The surface that this nanobody covers on its target, a DUF559 domain-containing protein from Actinomycetes, takes in the edge of a strand, parts of two helices and several loops. It mixes aromatic and aliphatic side chains with charged groups and exposed backbone. No binding was measured, and all structures and outcomes here are computed predictions.

Target sequence: MESRLRMLIVLAGLPEPRVNFIVRDVDGEVLMRFDLSYPELKLLVEYDGRQHATDSAQWGRDIARREQLDDWGWRLMVVRSADIYARPDLTLERVLQLLRERGARHLPGKLRAEWQQHFPVRSAA

Starting nanobody: QVQLQESGGGLVQAGGSLRLSCAASGSDIGKYSMTWYRQAPGKQREWVATMFETGTTAYASSVEGRFTLSRDNAKNTVYLQMNSLKPEDTAVYYCNLLRGNYLYWGQGTQVTVSS

Folding the sequences together gives this model.
């Protein structure tokens, strides 16, 4: 589902995020891994397909990751299924807002309409 | 070789000001994000402020309104102006640069704020 999120962003005319980006220290040790990110902007846009966050071990890992990202100045946007399938327009507005806040270059003045063919907005949701 | 050198740390009384410098060699700072972090004894390293390549800045809430980033591309240097300093700002301050997939760190400069 990362591919659908990436496609939504690209079809809207927003900068293409990096896929599977790895941050290393100078010794080559892996420090962080990101599925979808704008590393130059310290911005992450991550899809979370899980409907069931009831595993306490997973909850603990999620808290620790968010604290680490905050401590390093990375901005995290979590995207769930409904953000893509029910309200893709609001998701795009949020991505655009975050890109502006982090100083992204070459942002469009208006989103392209092409994404609407593939990501319809649910009017009842 | 990317090298970062912090300077400008020292001892200052609460309410005082300091200006930290991060001078780079081996890389053009205008092409990358330059970030300040700090680490107090016994604490994890925490983010302070970032100057993005476009000149846009972001600050941690604990320093916003008191700290200001600037840069001089001709000197390949980023500055952190620290005003209204508090004892809680006491830490070693590090700058870093993300280039490609690698983080490059300076050696750090000590800032001590006495009450």
């Amino acid at each position: 589902m990362e591919s659908r999120l990436r496609m939504l962003i690209v079809l809207a005319g927003l900068p293409e995020p990096r896929v599977n980006f790895i941050v290393r220290d100078v010794d080559g040790e892996v420090l962080m891994r990101f599925d979808l990110s704008y590393p130059e902007l310290k911005l992450l846009v991550e899809y979370d397909g899980r409907q069931h966050a009831t595993d306490s071990a997973q909850w603990g890992r999620d808290i620790a990751r968010r604290e680490q990202l905050d401590d390093w100045g990375w901005r995290l946007m979590v995207v769930r299924s409904a953000d893509i399938y029910a309200r893709p327009d609001l998701t795009l507005e949020r991505v655009l807002q975050l890109l502006r806040e982090r100083g992204a270059r070459h942002l469009p003045g208006k989103l392209r309409a092409e994404w609407q063919q593939h990501f319809p907005v649910r009017s009842a949701a | 070789q990317v090298q970062l050198q912090e300077s400008g740390g020292g001892l200052v009384q609460a309410g005082g000001s300091l200006r930290l410098s991060c001078a780079a060699s081996g890389s053009d700072i205008g092409k990358y994000s330059m970030t300040w972090y700090r680490q107090a004894p016994g604490k994890q390293r925490e983010w302070v402020a970032t100057m993005f390549e476009t000149g846009t800045t972001a600050y941690a809430s604990s320093v916003e309104g008191r700290f200001t980033l600037s840069r001089d591309n001709a000197k390949n240097t980023v500055y952190l102006q620290m005003n209204s300093l508090k004892p809680e700002d006491t830490a070693v301050y590090y700058c870093n640069l993300l280039r490609g997939n690698y983080l490059y760190w300076g050696q750090g400069t000590q800032v001590t704020v006495s009450s």

Numbering runs sequentially along each chain and follows no antibody scheme. The binder's three recognition loops, CDR1, CDR2 and CDR3, all touch the target, as does its framework. Each variant is compared with the baseline, the best design so far, and an edit is carried forward only if it improves on that baseline.

## Variant 1: N101D

In CDR3, binder N101 rests against target F21, hydrogen bonds to the backbone of target I22 and pairs backbone to backbone with target R24. N101D is predicted to give a much worse binder. The model cannot place it reliably on the target. Aspartate keeps the shape of asparagine but trades a hydrogen bond donor for a negative charge, which probably suits this strand edge poorly.

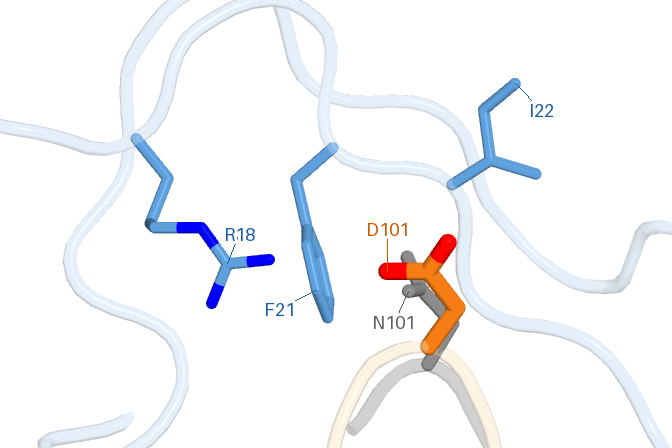
N101D near target R18, F21 and I22, with the old side chain in gray, the new one in orange and target residues in blue. These views use one predicted model apiece and draw its polar contacts as dashes; the text counts only contacts that most of the models share.

## Variant 2: L98I

Binder L98, also in CDR3, lies against target P39. At first pass, L98I seems to hurt predicted binding. No dependable pose emerges. Isoleucine is just as large and hydrophobic but branches nearer the backbone, so the loss suggests that shape matters here.

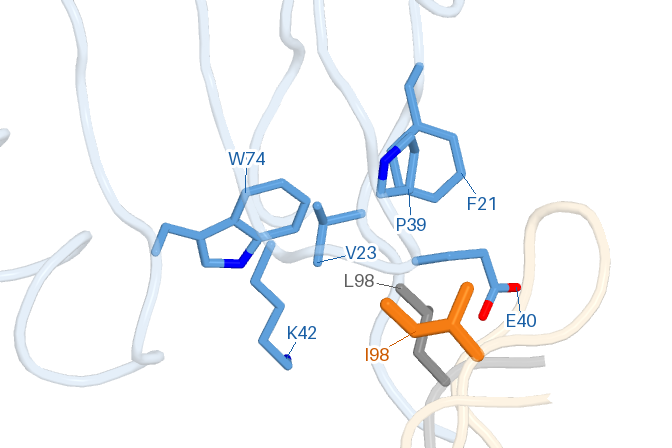
L98I with target F21, V23, P39 and W74 among the surrounding residues.

## Variant 3: G100V

Binder G100 in CDR3 only grazes target F21. Carrying G100V, the modelled complex appears far less stable than the baseline. Its arrangement is uncertain, and the faint original contact explains little. Valine branches at its first side-chain carbon, which may restrict the backbone conformation this loop needs.

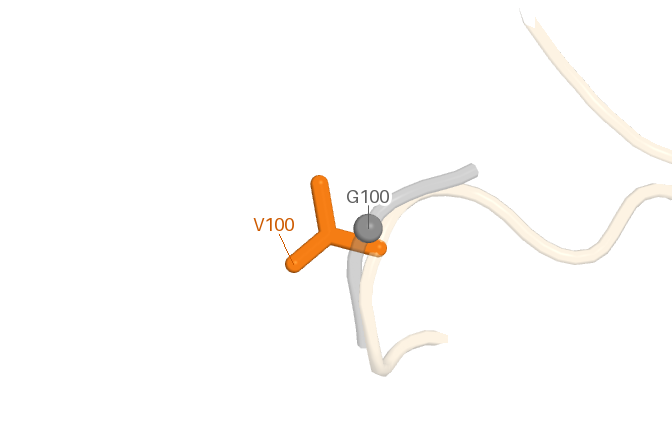
G100V, with no target residue close enough to be drawn.

## Variant 4: F52L

In CDR2, binder F52 presses against target L41 and R102. Should the binder carry F52L, its affinity is expected to fall. The prediction settles on no clear binding mode. Leucine remains hydrophobic but lacks a flat ring, and it probably covers the target's leucine and arginine less well.

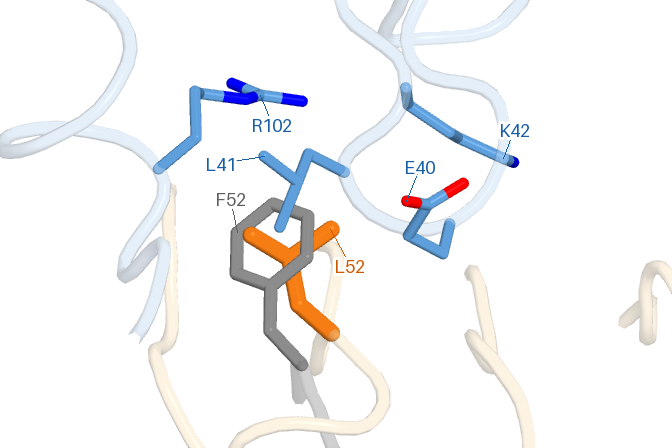
F52L beside target E40, L41, K42 and R102.

## Variant 5: F52W

F52W puts a larger aromatic group where the binder's phenylalanine meets target L41 and R102. The model treats it as a strongly affinity-reducing change. With no trustworthy pose, its contacts cannot be read. Since both leucine and tryptophan lose ground, the site appears to select for the size and outline of a phenyl ring.

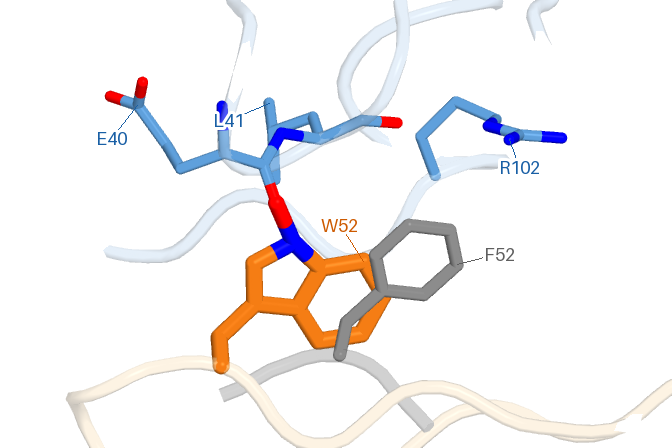
F52W near target E40, L41 and R102.

## Variant 6: L98Y

L98Y replaces the binder leucine that touches target P39 with a phenolic ring. The prediction: a much worse binder. The docking is again unresolved. Tyrosine is longer, more rigid and polar at its tip, and together with the isoleucine result this suggests a space closely matched to leucine.

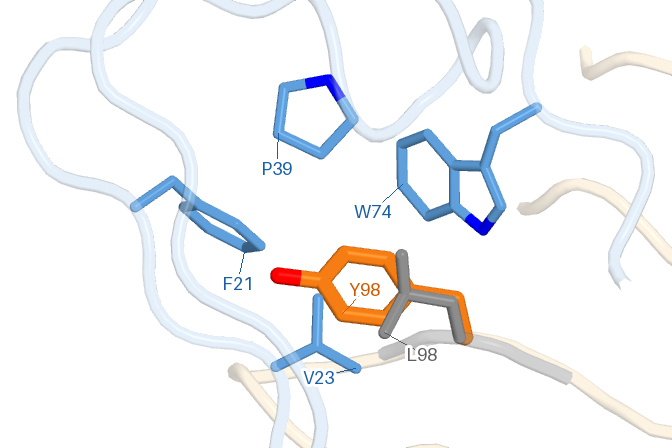
L98Y laid onto the earlier design's pose, near target F21, V23, P39 and W74.

## Variant 7: F52K

F52K sets a flexible, positively charged chain in place of the binder ring that lies on target L41 and R102. This edit seems to hurt predicted binding badly. The model finds no convincing placement. Lysine gives up the ring's packing surface and would bring a like charge toward the target arginine, and either could contribute.

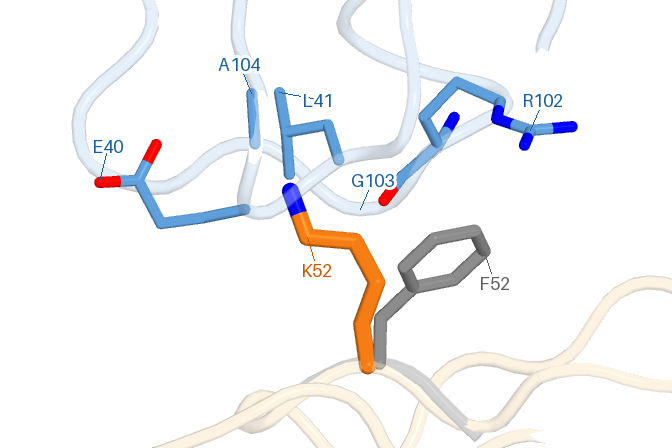
F52K laid onto the earlier design's pose, near target E40, L41, R102 and G103.

## Variant 8: L103V

Binder L103 in CDR3 sits against target V23 while its backbone hydrogen bonds to that of target R24. With L103V, the computed complex looks much less stable than the baseline. No reliable geometry is available. Valine can make the same backbone bond in principle, so its shorter reach toward the target's hydrophobic surface is the likelier cause.

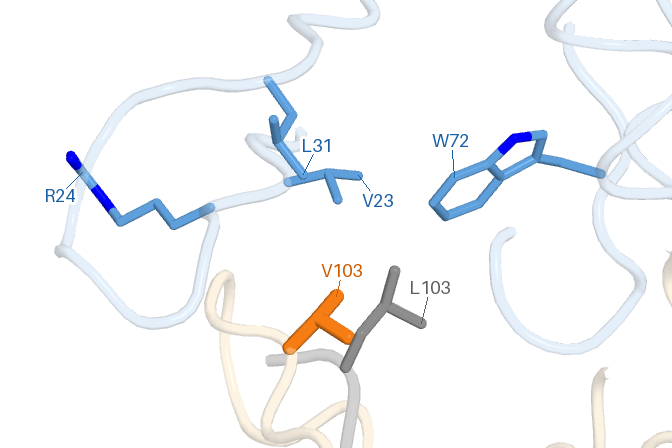
L103V among target V23, R24, L31 and W72.

## Variant 9: E53A

Binder E53 in CDR2 lies along target R105 and forms a salt bridge with it. If the binder carries E53A, its predicted affinity holds about steady. Alanine merely brushes the arginine, and the salt bridge is gone. The ion pair apparently adds little, perhaps because water solvates the separate charges about as well. The baseline keeps its glutamate.

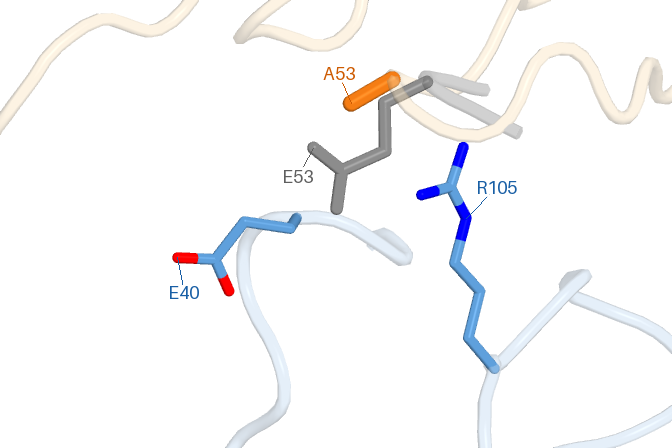
E53A beside target E40 and R105.

## Variant 10: T56E

Binder T56, further along CDR2, rests on target G103. T56E is predicted to reduce affinity sharply. The resulting pose is too uncertain to interpret. A target glycine allows close approach to the backbone, where compact threonine may fit better than a long, charged side chain.

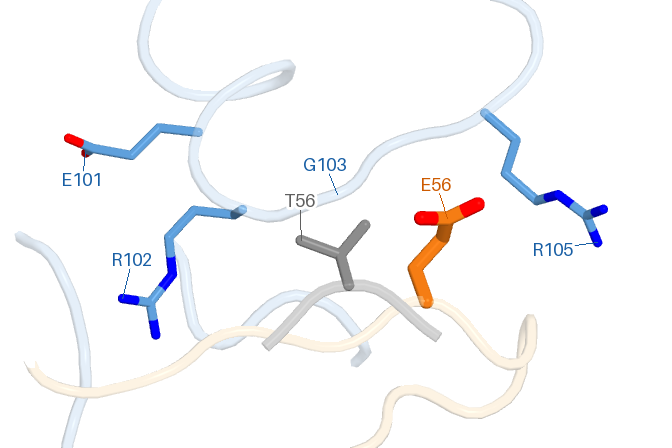
T56E near target E101, R102, G103 and R105.

## Variant 11: T54Y

Binder T54 in CDR2 hydrogen bonds to the backbone of target G103 and leans on target R105. T54Y yields a worse binder in the model. Its position on the target is left in doubt. Tyrosine also has a hydroxyl, but at the far end of a bulky ring that probably cannot nestle against this target loop.

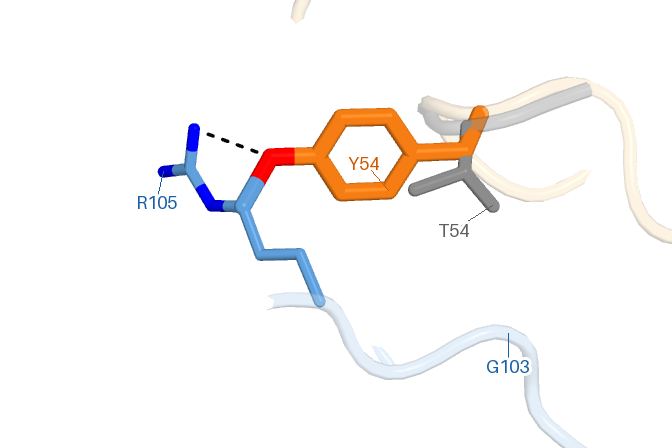
T54Y beside target G103 and R105.

## Variant 12: S33N

In CDR1, binder S33 hydrogen bonds to the backbone of target E40. A first look at S33N suggests serious harm to predicted binding. No well-defined complex results. Asparagine can form hydrogen bonds too, but its longer side chain and polar amide may be hard to accommodate so near the target backbone.

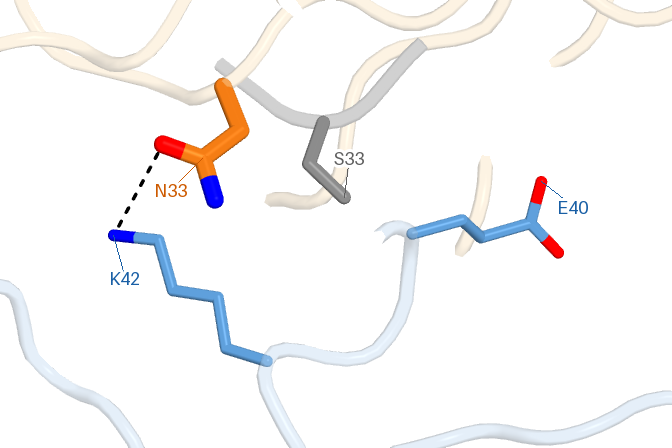
S33N beside target E40 and K42.

## Variant 13: A58V

Binder A58 in CDR2 makes only glancing contact with target R102. Carrying A58V, the modelled complex appears more stable than the baseline. Valine lightly touches target E101 as well as R102, while binder S33 loses its hydrogen bond to target E40. The added bulk may fill a little space beside the target helix, though such faint contacts do not really explain the gain. A58V joins the baseline.

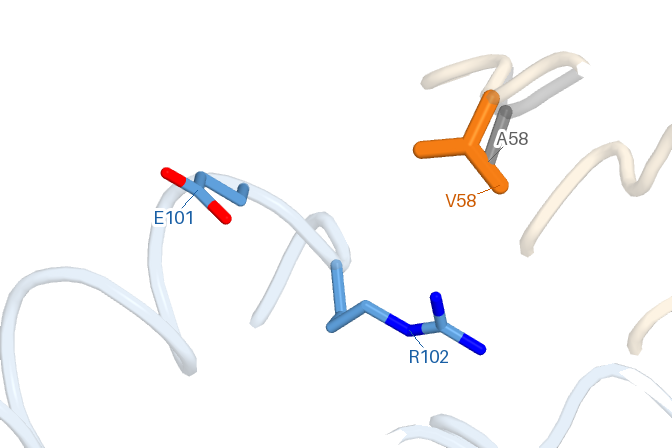
A58V near target E101 and R102.

## Variant 14: T54S

T54S removes a methyl group from the binder threonine that bonds to the backbone of target G103 and touches target R105. With this edit, affinity is expected to rise. Serine keeps both interactions and now also packs against target G103. The gain comes even though binder R71 ends up near the like charge of target R105. Set beside the tyrosine result, this suggests that a small hydroxyl-bearing residue lets the two loops sit closer. T54S is carried forward alongside A58V.

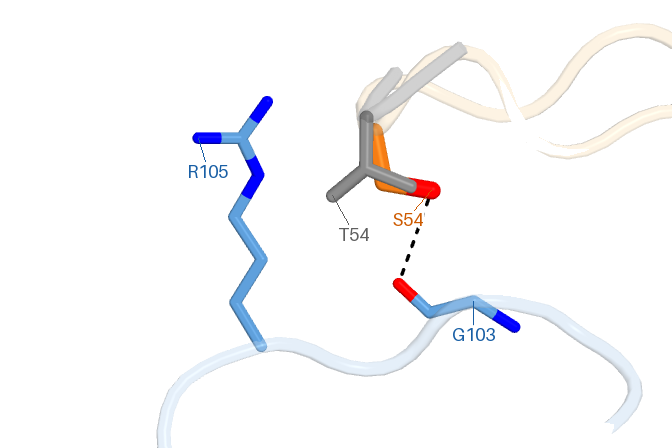
T54S next to target G103 and R105.

## Variant 15: S33P

In the present baseline, binder S33 just skims target E40 and K42. S33P is a predicted affinity-enhancing change. Proline packs against both target residues. Elsewhere, binder E53 loses its packing and salt bridge with target R105, and binder R71 no longer sits near that arginine.

The compact ring probably supplies nonpolar contact where asparagine offers a protruding amide, and it may also stiffen CDR1. Serine's hydrogen bond is already absent from the baseline, so the edit does not sacrifice it. S33P enters the baseline.

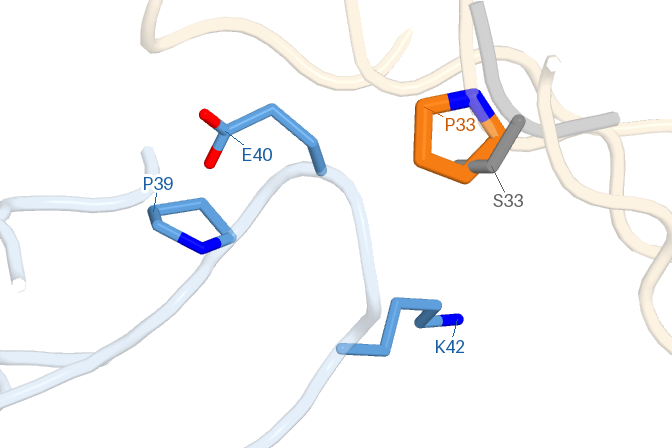
S33P with target P39, E40 and K42.

## Variant 16: G100M

G100M adds a long, flexible side chain where the binder's CDR3 glycine scarcely reaches target F21. The prediction: essentially no change in binding. Methionine makes equally slight contact with that ring. Glycine is therefore not indispensable, and the penalty for valine more likely reflects branching near the backbone than bulk. The baseline retains glycine.

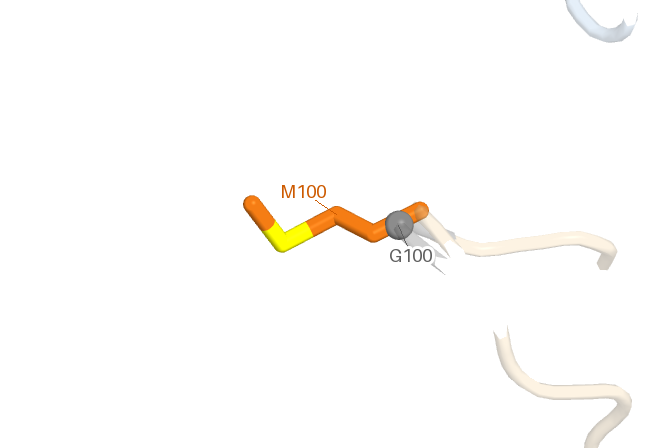
G100M, with no target residue near enough to appear.

## What the target asks of a binder

The best design combines S33P, T54S and A58V. Its predicted binding is far better than that of the starting nanobody, although the modelled interface is only moderately confident.

Final nanobody: QVQLQESGGGLVQAGGSLRLSCAASGSDIGKYPMTWYRQAPGKQREWVATMFESGTTVYASSVEGRFTLSRDNAKNTVYLQMNSLKPEDTAVYYCNLLRGNYLYWGQGTQVTVSS

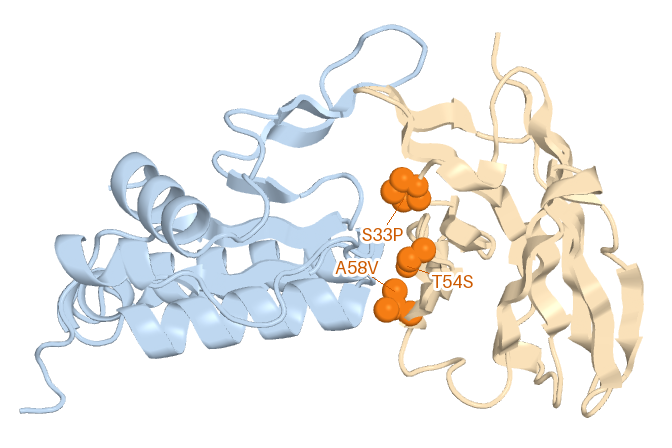
The whole final complex, with the target in pale blue, the binder in pale orange and the side chains that differ from the start as orange spheres.

The predictions favor a CDR3 that pairs with the target's strand edge at R24 and covers the hydrophobic surface beside it. That means asparagine at binder position 101, against target F21 and I22, leucine at 103, against target V23, and leucine at 98, against target P39 and W74. Even close chemical relatives fare poorly at these positions. Binder position 100 tolerates glycine or methionine, but valine is disfavored.

In CDR2, the preference is for phenylalanine at 52, lying against target L41, K42 and R102, over leucine, tryptophan or lysine. Compact residues suit the approach to target G103, with serine at binder position 54 and threonine at 56. Valine improves on alanine at 58, while the salt bridge from 53 appears dispensable. In CDR1, proline at 33 is preferred against target E40 and K42.

Other contacts support the final model but are untested by edits. Binder T35 and Y37 hydrogen bond to target K42, and the binder's framework aromatics Y37, W47 and W105 gather around target W72. Binder Y102 and Y104 rest on target R24 and V26, respectively.

Overall, the predictions favor closely fitted side chains and preserved hydrogen bonding along the target's strand edge. They argue against new charges at binder positions 52, 56 and 101, against tyrosine at 54 or 98, and against asparagine at 33.